Engineer: The target is ribosomal RNA large subunit methyltransferase H from Deferribacterales.

Target sequence: MLLKIIMASRLKEAEIKNLADRYVKMSSGFMPVEIVEDTGRKRKDLGKGLLVGMDPKGKKFSSEEFAEWLRKRVETYGDITFYIGEAEGLPEDVRSGASEFISLSDMTLAHRISLIVLAEQIYRALTIINGHPYHK

Starting nanobody, numbered sequentially along the chain: QVQLVETGGGLVQPGGSLKLSCAASGSISSSYVVGWYRQAPGKQRELVATMFTNGLILSEDSVKGRFTISRDNAKNTVYLQMNSLKPEDTAVYYCNAFDAEDPGVQYWGQGTQVTVSS

Predicted structure:
Amino acid sequence: MLLKIIMASRLKEAEIKNLADRYVKMSSGFMPVEIVEDTGRKRKDLGKGLLVGMDPKGKKFSSEEFAEWLRKRVETYGDITFYIGEAEGLPEDVRSGASEFISLSDMTLAHRISLIVLAEQIYRALTIINGHPYHK
Amino acid sequence: QVQLVETGGGLVQPGGSLKLSCAASGSISSSYVVGWYRQAPGKQRELVATMFTNGLILSEDSVKGRFTISRDNAKNTVYLQMNSLKPEDTAVYYCNAFDAEDPGVQYWGQGTQVTVSS
């Protein structure tokens, strides 16, 4: 049972990595969460269970809707992998292998910012599932 | 500050049962999330089961229907009932707890060995 975030490129900025890791750490008590860089390895590193592509044309959620979506998918699949592509979008093997697609915003986000947003939204979703007051 | 001590591990035959206990120092209030993890030799630590503060339970697929997490707040104790044990359940089992109001701080026990062999 694992929530995995895969980045299509290396995360070079320490400040971005540290902030995303903080949300991962806060999430990890609820269930395992990790961030992985896809540095050109084959798609066998795409994880198990549900593969979700982060895509501007994907489904949009309120925080409460995303929490309910997450709860249901964790119960069904156990493992969920979120893939954040580069500026050119998702790699073809990810796009063809993904079962669902999610959009974080109607605005264009840099992939490094998308990482922070997704990590924070996973933490927020876990607190909503738990009934904790972080989400207000 | 919370200290966690696991007990109840041991050697058991396949198909057997064990009940693990995790005694907490101080009060594990209703705001605490509790869980059990395990680590087999040469493998990464993995989640077995977690219980959210609202009672929701998430369990690893390989243990669903066989393992049950529970808690007794009056005794400051977390339990793992393990039934229908298999050799692949052999691992060190760790108790985990954290206050959902302070999620950056997690507490871990030192672990208890469970060995399932014929």

Analyst: The structures and binding effects here are all computed estimates, which only experiments could confirm.

Engineer: What does A100V, in the binder's CDR3, do?

Analyst: Predicted affinity is higher, and this variant becomes the reference. Alanine rests against target H132 and hydrogen-bonds to it through its own backbone. Valine keeps both interactions and also reaches target F30, so the gain probably comes from covering more of that nonpolar ring.

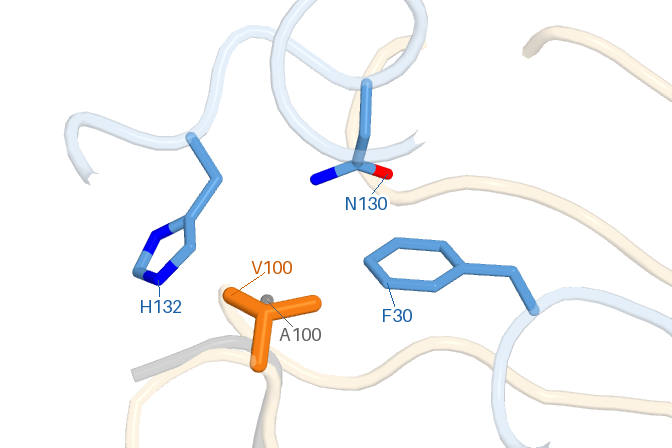
A100V, with the old side chain in gray, the new one in orange, and target F30, N130 and H132 in blue. Only one of the repeated predictions is pictured each time, with dashes for its possible hydrogen bonds; only those that persist from model to model count as bonds in the text.

Engineer: And V33I, in CDR1?

Analyst: That gives much lower predicted affinity. Valine sits against target F30, whereas with isoleucine no reliable bound arrangement emerges. Both are hydrophobic and branched, which suggests that the space is too tight for an extra carbon. Binder V33 stays.

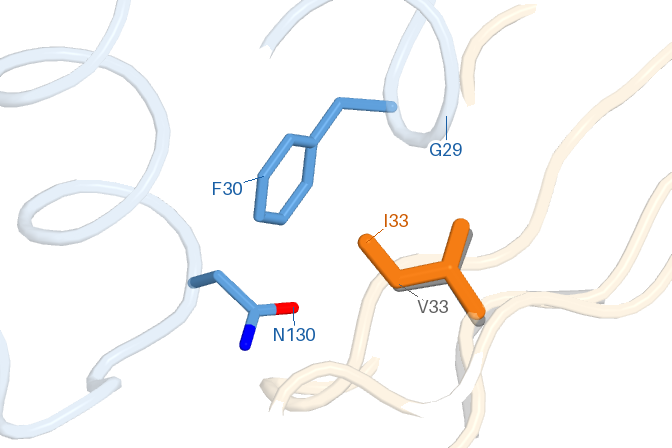
V33I laid onto the reference pose, beside target G29, F30 and N130.

Engineer: What about V33D together with the reversal V100A?

Analyst: Predicted affinity is far lower, and the binder cannot be placed with confidence. In the reference, both valines touch target F30. Aspartate would bring a charge next to that ring while alanine would cover less of it. Either could hurt, and their shares cannot be separated here.

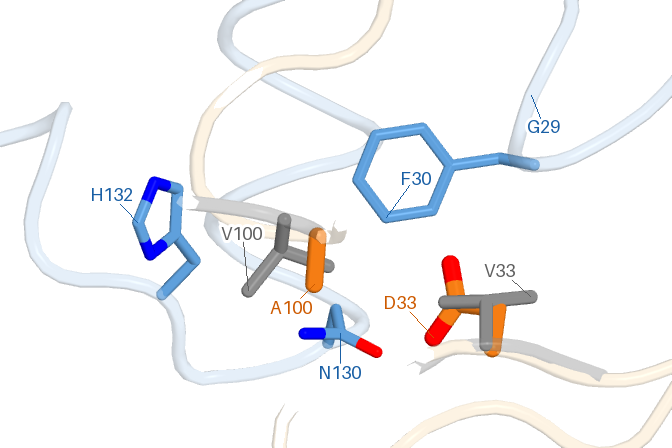
V33D and V100A laid onto the reference pose, with target G29, F30, N130 and H132.

Engineer: How does F52W in CDR2 fare when paired with D99N in CDR3?

Analyst: The pair has higher predicted affinity, and both substitutions join the reference. Phenylalanine contacts target F30, I129 and N130. The larger tryptophan keeps those, extends to M31 and L126, and has a ring NH that can account for a new hydrogen bond to the F30 backbone. Binder position 99 has no lasting target contact before or after.

Elsewhere, binder L47 meets target M31, binder L56 meets target E75, and binder E60 forms a salt bridge with target K48, while binder N54 loses its contacts. Tryptophan is the tempting explanation, but this variant cannot assign the gain to either substitution.

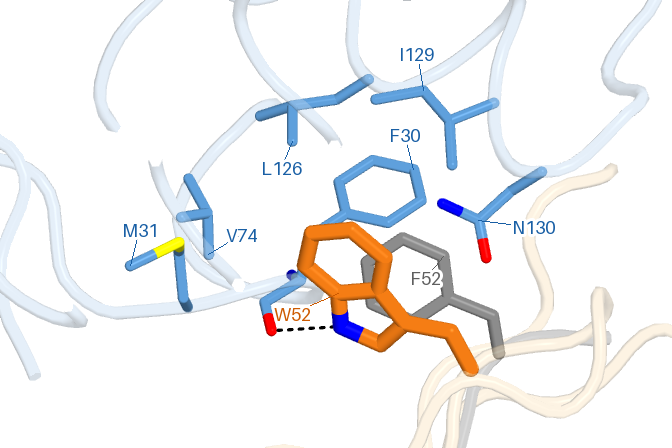
F52W among target F30, M31, V74, L126, I129 and N130.

Engineer: What happens with F98R in CDR3?

Analyst: It leaves predicted affinity much lower, so the reference stands. Phenylalanine lies over target G29 and F30, and arginine retains only G29. Binder E60 also loses its bonds to target M1 and K48, while binder D61 pairs with K48 but sits near the like charge of target D79. A long, charged side chain may be hard to accommodate against this uncharged piece of helix.

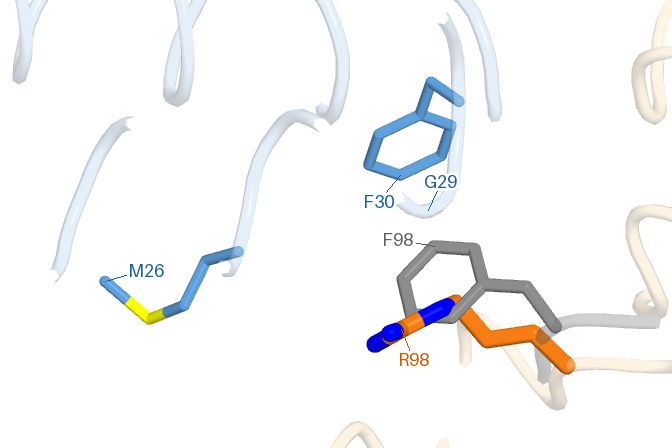
F98R next to target M26, G29 and F30.

Engineer: Back in CDR2, what does L58K give?

Analyst: Much lower predicted affinity, with no dependable model of the complex. Leucine lies against target M1 and V74, both hydrophobic. Lysine would put a charged group there, plausibly costing it water without supplying a partner.

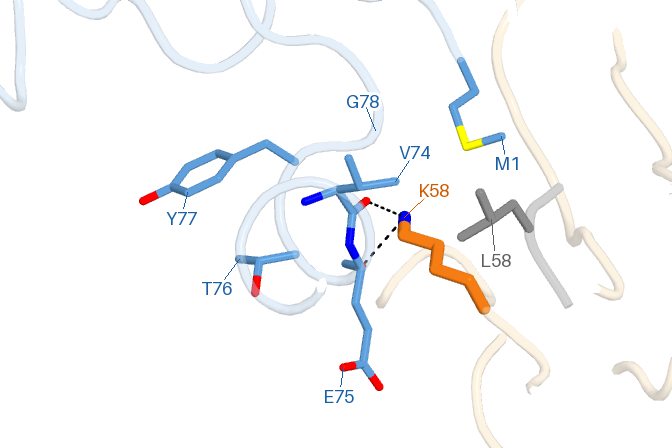
L58K with target M1, V74, E75 and Y77.

Engineer: And L58F at the same position?

Analyst: Predicted affinity is again far lower. Phenylalanine still touches target M1 and V74 and even adds E75. However, binder L47 loses target M31, and binder E60 loses its hydrogen bond to the target M1 backbone and its salt bridge to K48. The rigid ring may fit only at its neighbors' expense.

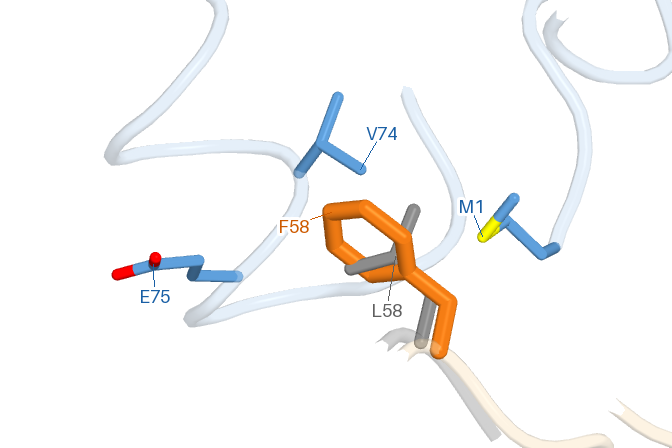
L58F beside target M1, V74 and E75.

Engineer: What about L56R, also in CDR2?

Analyst: This variant's predicted affinity is much lower. Leucine leans on target E75. Arginine makes a salt bridge with that glutamate, but also presses against positively charged R71 on the same helix, and binder L47 and W52 both lose touch with target M31. Repulsion and disturbed packing probably outweigh the new ion pair, so a charge has to be judged against its whole neighborhood.

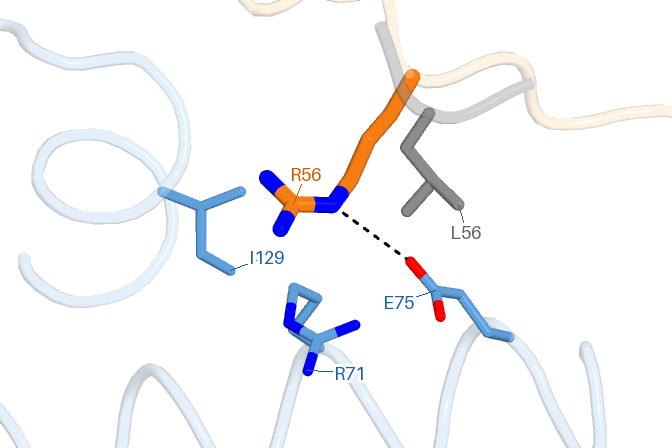
L56R with target R71, E75 and I129.

Engineer: How does L58T compare with the reference?

Analyst: It comes out far lower in predicted affinity, and its placement on the target is unresolved. Threonine is shorter and more polar than leucine, so it likely covers target M1 and V74 poorly. The reference keeps leucine at both 56 and 58.

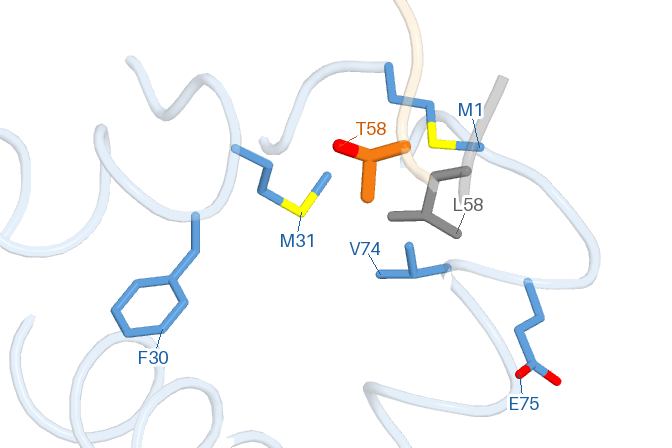
L58T with target M1, F30, M31, V74 and E75.

Engineer: Returning to CDR3, what does F98S do?

Analyst: Predicted affinity is higher, and serine is carried into the reference. It keeps the contact with target G29 and gives up the one with F30. Meanwhile binder Y37 reaches target P32, binder N54 regains its hydrogen bond to the target I129 backbone, and binder L58 reaches target E75.

A small residue may let the surrounding surface settle more closely. Since serine and arginine both give up target F30, that loss alone does not explain the arginine result.

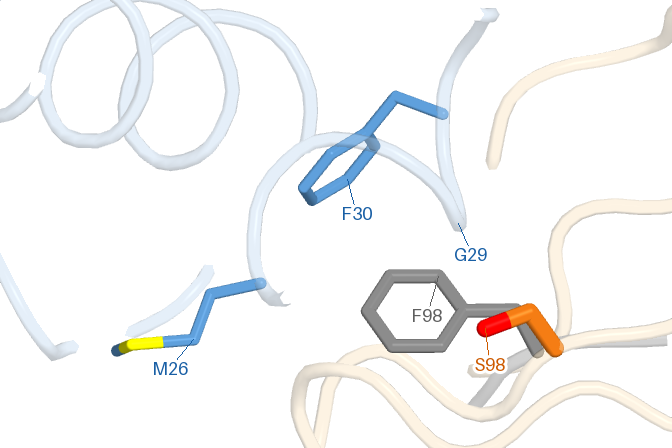
F98S next to target M26, G29 and F30.

Engineer: Then what about S98Y?

Analyst: With tyrosine, predicted affinity is much lower. The binder shifts, and this position trades its contact with target G29 for M31, P32 and a hydrogen bond to the S28 backbone. Binder Y37 comes off target P32, and binder L47 off target M1 and M31. The bulky side chain seems to win its own contacts by displacing those of the framework, and serine stays.

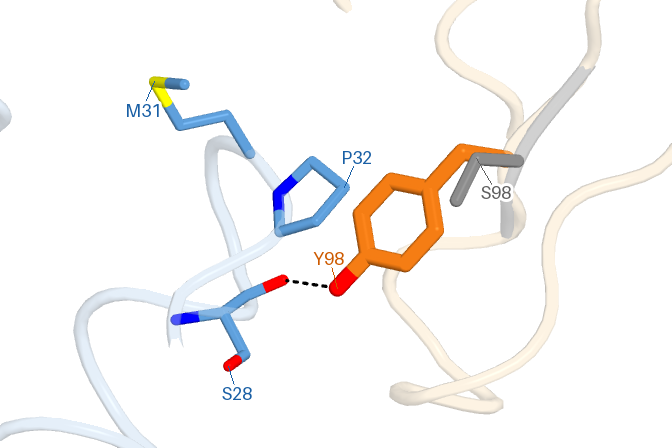
S98Y with the earlier binder laid onto the new pose, showing target S28, M31 and P32.

Engineer: Suppose CDR2 takes both T50W and S59W?

Analyst: Predicted affinity ends up far lower. Threonine 50 only grazes target F30, while tryptophan there spreads across G29, F30, M31 and P32. Binder position 59 just brushes target M1 either way. Although binder L58 gains target M31, binder Y37, L47 and W52 lose target P32, M31 and F30, respectively. Crowding from position 50 is a reasonable reading, though neither substitution is tested alone.

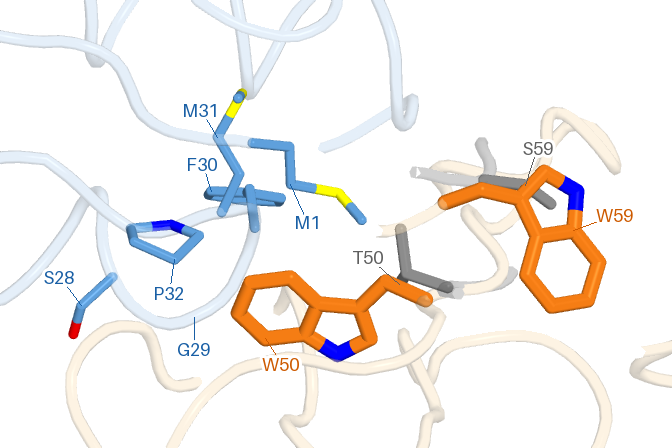
T50W and S59W with target M1 and the stretch from S28 to P32.

Engineer: What comes of V33P in CDR1 with L56N in CDR2?

Analyst: Much lower predicted affinity, and no trustworthy bound structure. In the reference, binder V33 meets target F30, and binder L56 now lies along target R71 and E75. Proline could reshape the CDR1 backbone, and asparagine offers less nonpolar surface to the stems of those charged side chains. Either or both may be responsible.

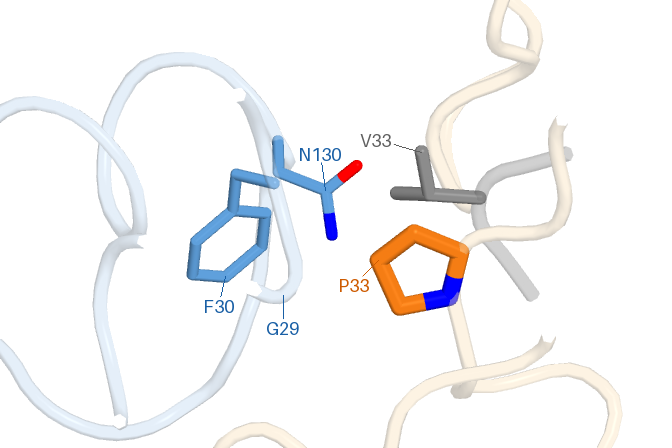
V33P near target G29, F30 and N130.

Engineer: And W52T on its own, in CDR2?

Analyst: Predicted affinity is far lower than the reference's. Tryptophan spans target F30, M31, L126, I129 and N130 and bonds to the F30 backbone. With threonine the binder adopts a different pose, in which this residue merely skims target T76. A small side chain apparently cannot bridge the two target segments as an aromatic ring does.

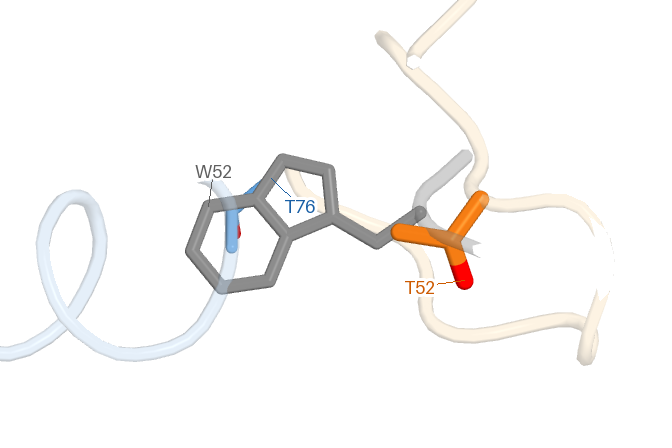
W52T with the earlier binder laid onto the new pose, showing target T76.

Engineer: How about the CDR2 pair T50Q and T53K?

Analyst: Together they make predicted affinity much lower, and no convincing pose is found. Binder T50 has only a marginal contact with target F30, but binder T53 hydrogen-bonds to both the side chain and backbone of target N130. Lysine could disrupt that close polar fit, and glutamine could crowd F30, but the effects cannot be told apart.

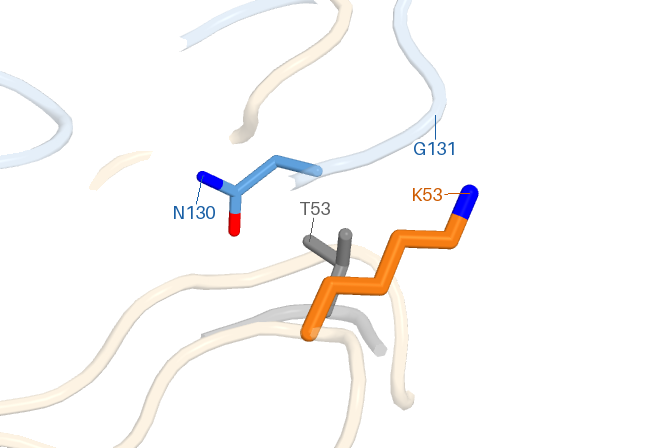
T53K beside target N130 and G131.

Engineer: What does L58I in CDR2 do alongside G104Q in CDR3?

Analyst: Predicted affinity is lower, so neither is kept. Isoleucine holds on to target M1 and V74 but loses leucine's contact with E75. Glycine lies at the fringe of target K25 and M26, and glutamine makes fuller contact with M26. The cost could come from altered branching at 58 or from losing glycine's backbone freedom.

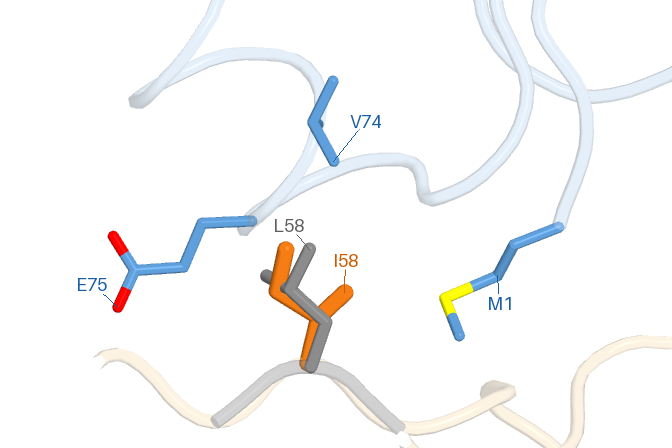
L58I beside target M1, V74 and E75.

Engineer: What if W52F restores the original CDR2 residue?

Analyst: Predicted affinity is about unchanged, and the reference keeps tryptophan. Phenylalanine retains target F30, I129 and N130 but lacks the F30 backbone bond and the reach to M31 and L126. Binder T53, L56 and L58 also shed contacts, while binder N54 gains one with target N130.

Tryptophan's extra interactions therefore seem dispensable here, which cautions against crediting it for the earlier gain. That does not establish D99N as the cause, because binder position 98 has changed since then.

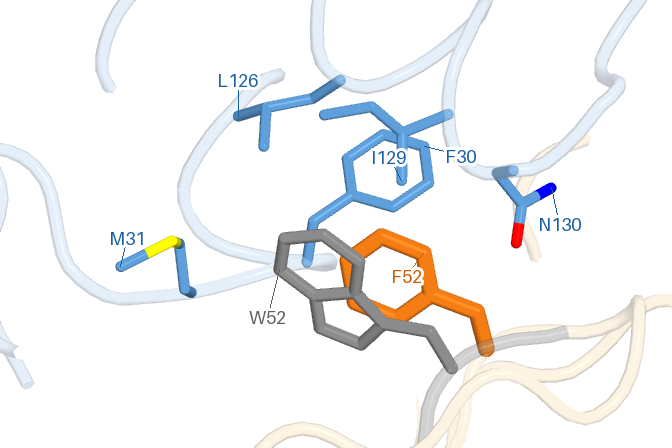
W52F among target F30, M31, L126, I129 and N130.

Engineer: And S59N, in CDR2?

Analyst: It leaves predicted affinity essentially the same and is not carried forward. Serine and asparagine both make only glancing contact with target M1, as suits a peripheral position. A hydrogen bond appears between the backbones of binder L47 and target M1, without evident benefit.

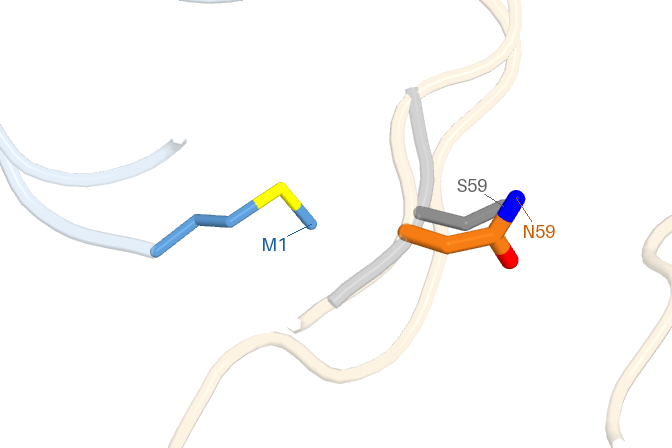
S59N beside target M1.

Engineer: Which design is best overall?

Analyst: The reference carrying F52W, F98S, D99N and A100V. Its predicted affinity is much higher than the starting nanobody's, and its interface is modelled with confidence.

Final sequence: QVQLVETGGGLVQPGGSLKLSCAASGSISSSYVVGWYRQAPGKQRELVATMWTNGLILSEDSVKGRFTISRDNAKNTVYLQMNSLKPEDTAVYYCNASNVEDPGVQYWGQGTQVTVSS

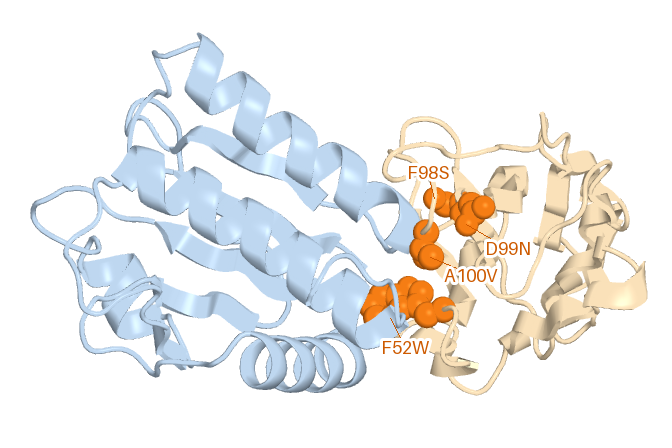
The final complex, with the target in pale blue, the binder in pale orange and the side chains that differ from the start as orange spheres.

Engineer: So what does this target want from a binder?

Analyst: The predictions favor a closely fitted nonpolar surround for target F30: valine at binder positions 33 and 100, and an aromatic ring at 52, either tryptophan or phenylalanine, reaching across to target I129 and N130. At binder 98, facing target G29, small serine does best of the residues tried. Leucine is preferred at binder 58, against target M1 and V74, and at binder 56, along target R71 and E75.

Around these, the modelled interface has binder Y37 and L47 against target P32, and binder T53 and N54 hydrogen-bonded to target N130 and I129, though none of these binder residues is varied alone.

The predictions disfavor positive charge at binder 56, 58 or 98, extra bulk at 33 or 58, a large residue at 98, and threonine at 52 or 58. Enlarging position 50 also looks risky, on the evidence of paired substitutions only. Above all, they favor side chains that leave their neighbors' packing intact, since several variants gain contacts at one position, lose them elsewhere, and have much lower predicted affinity.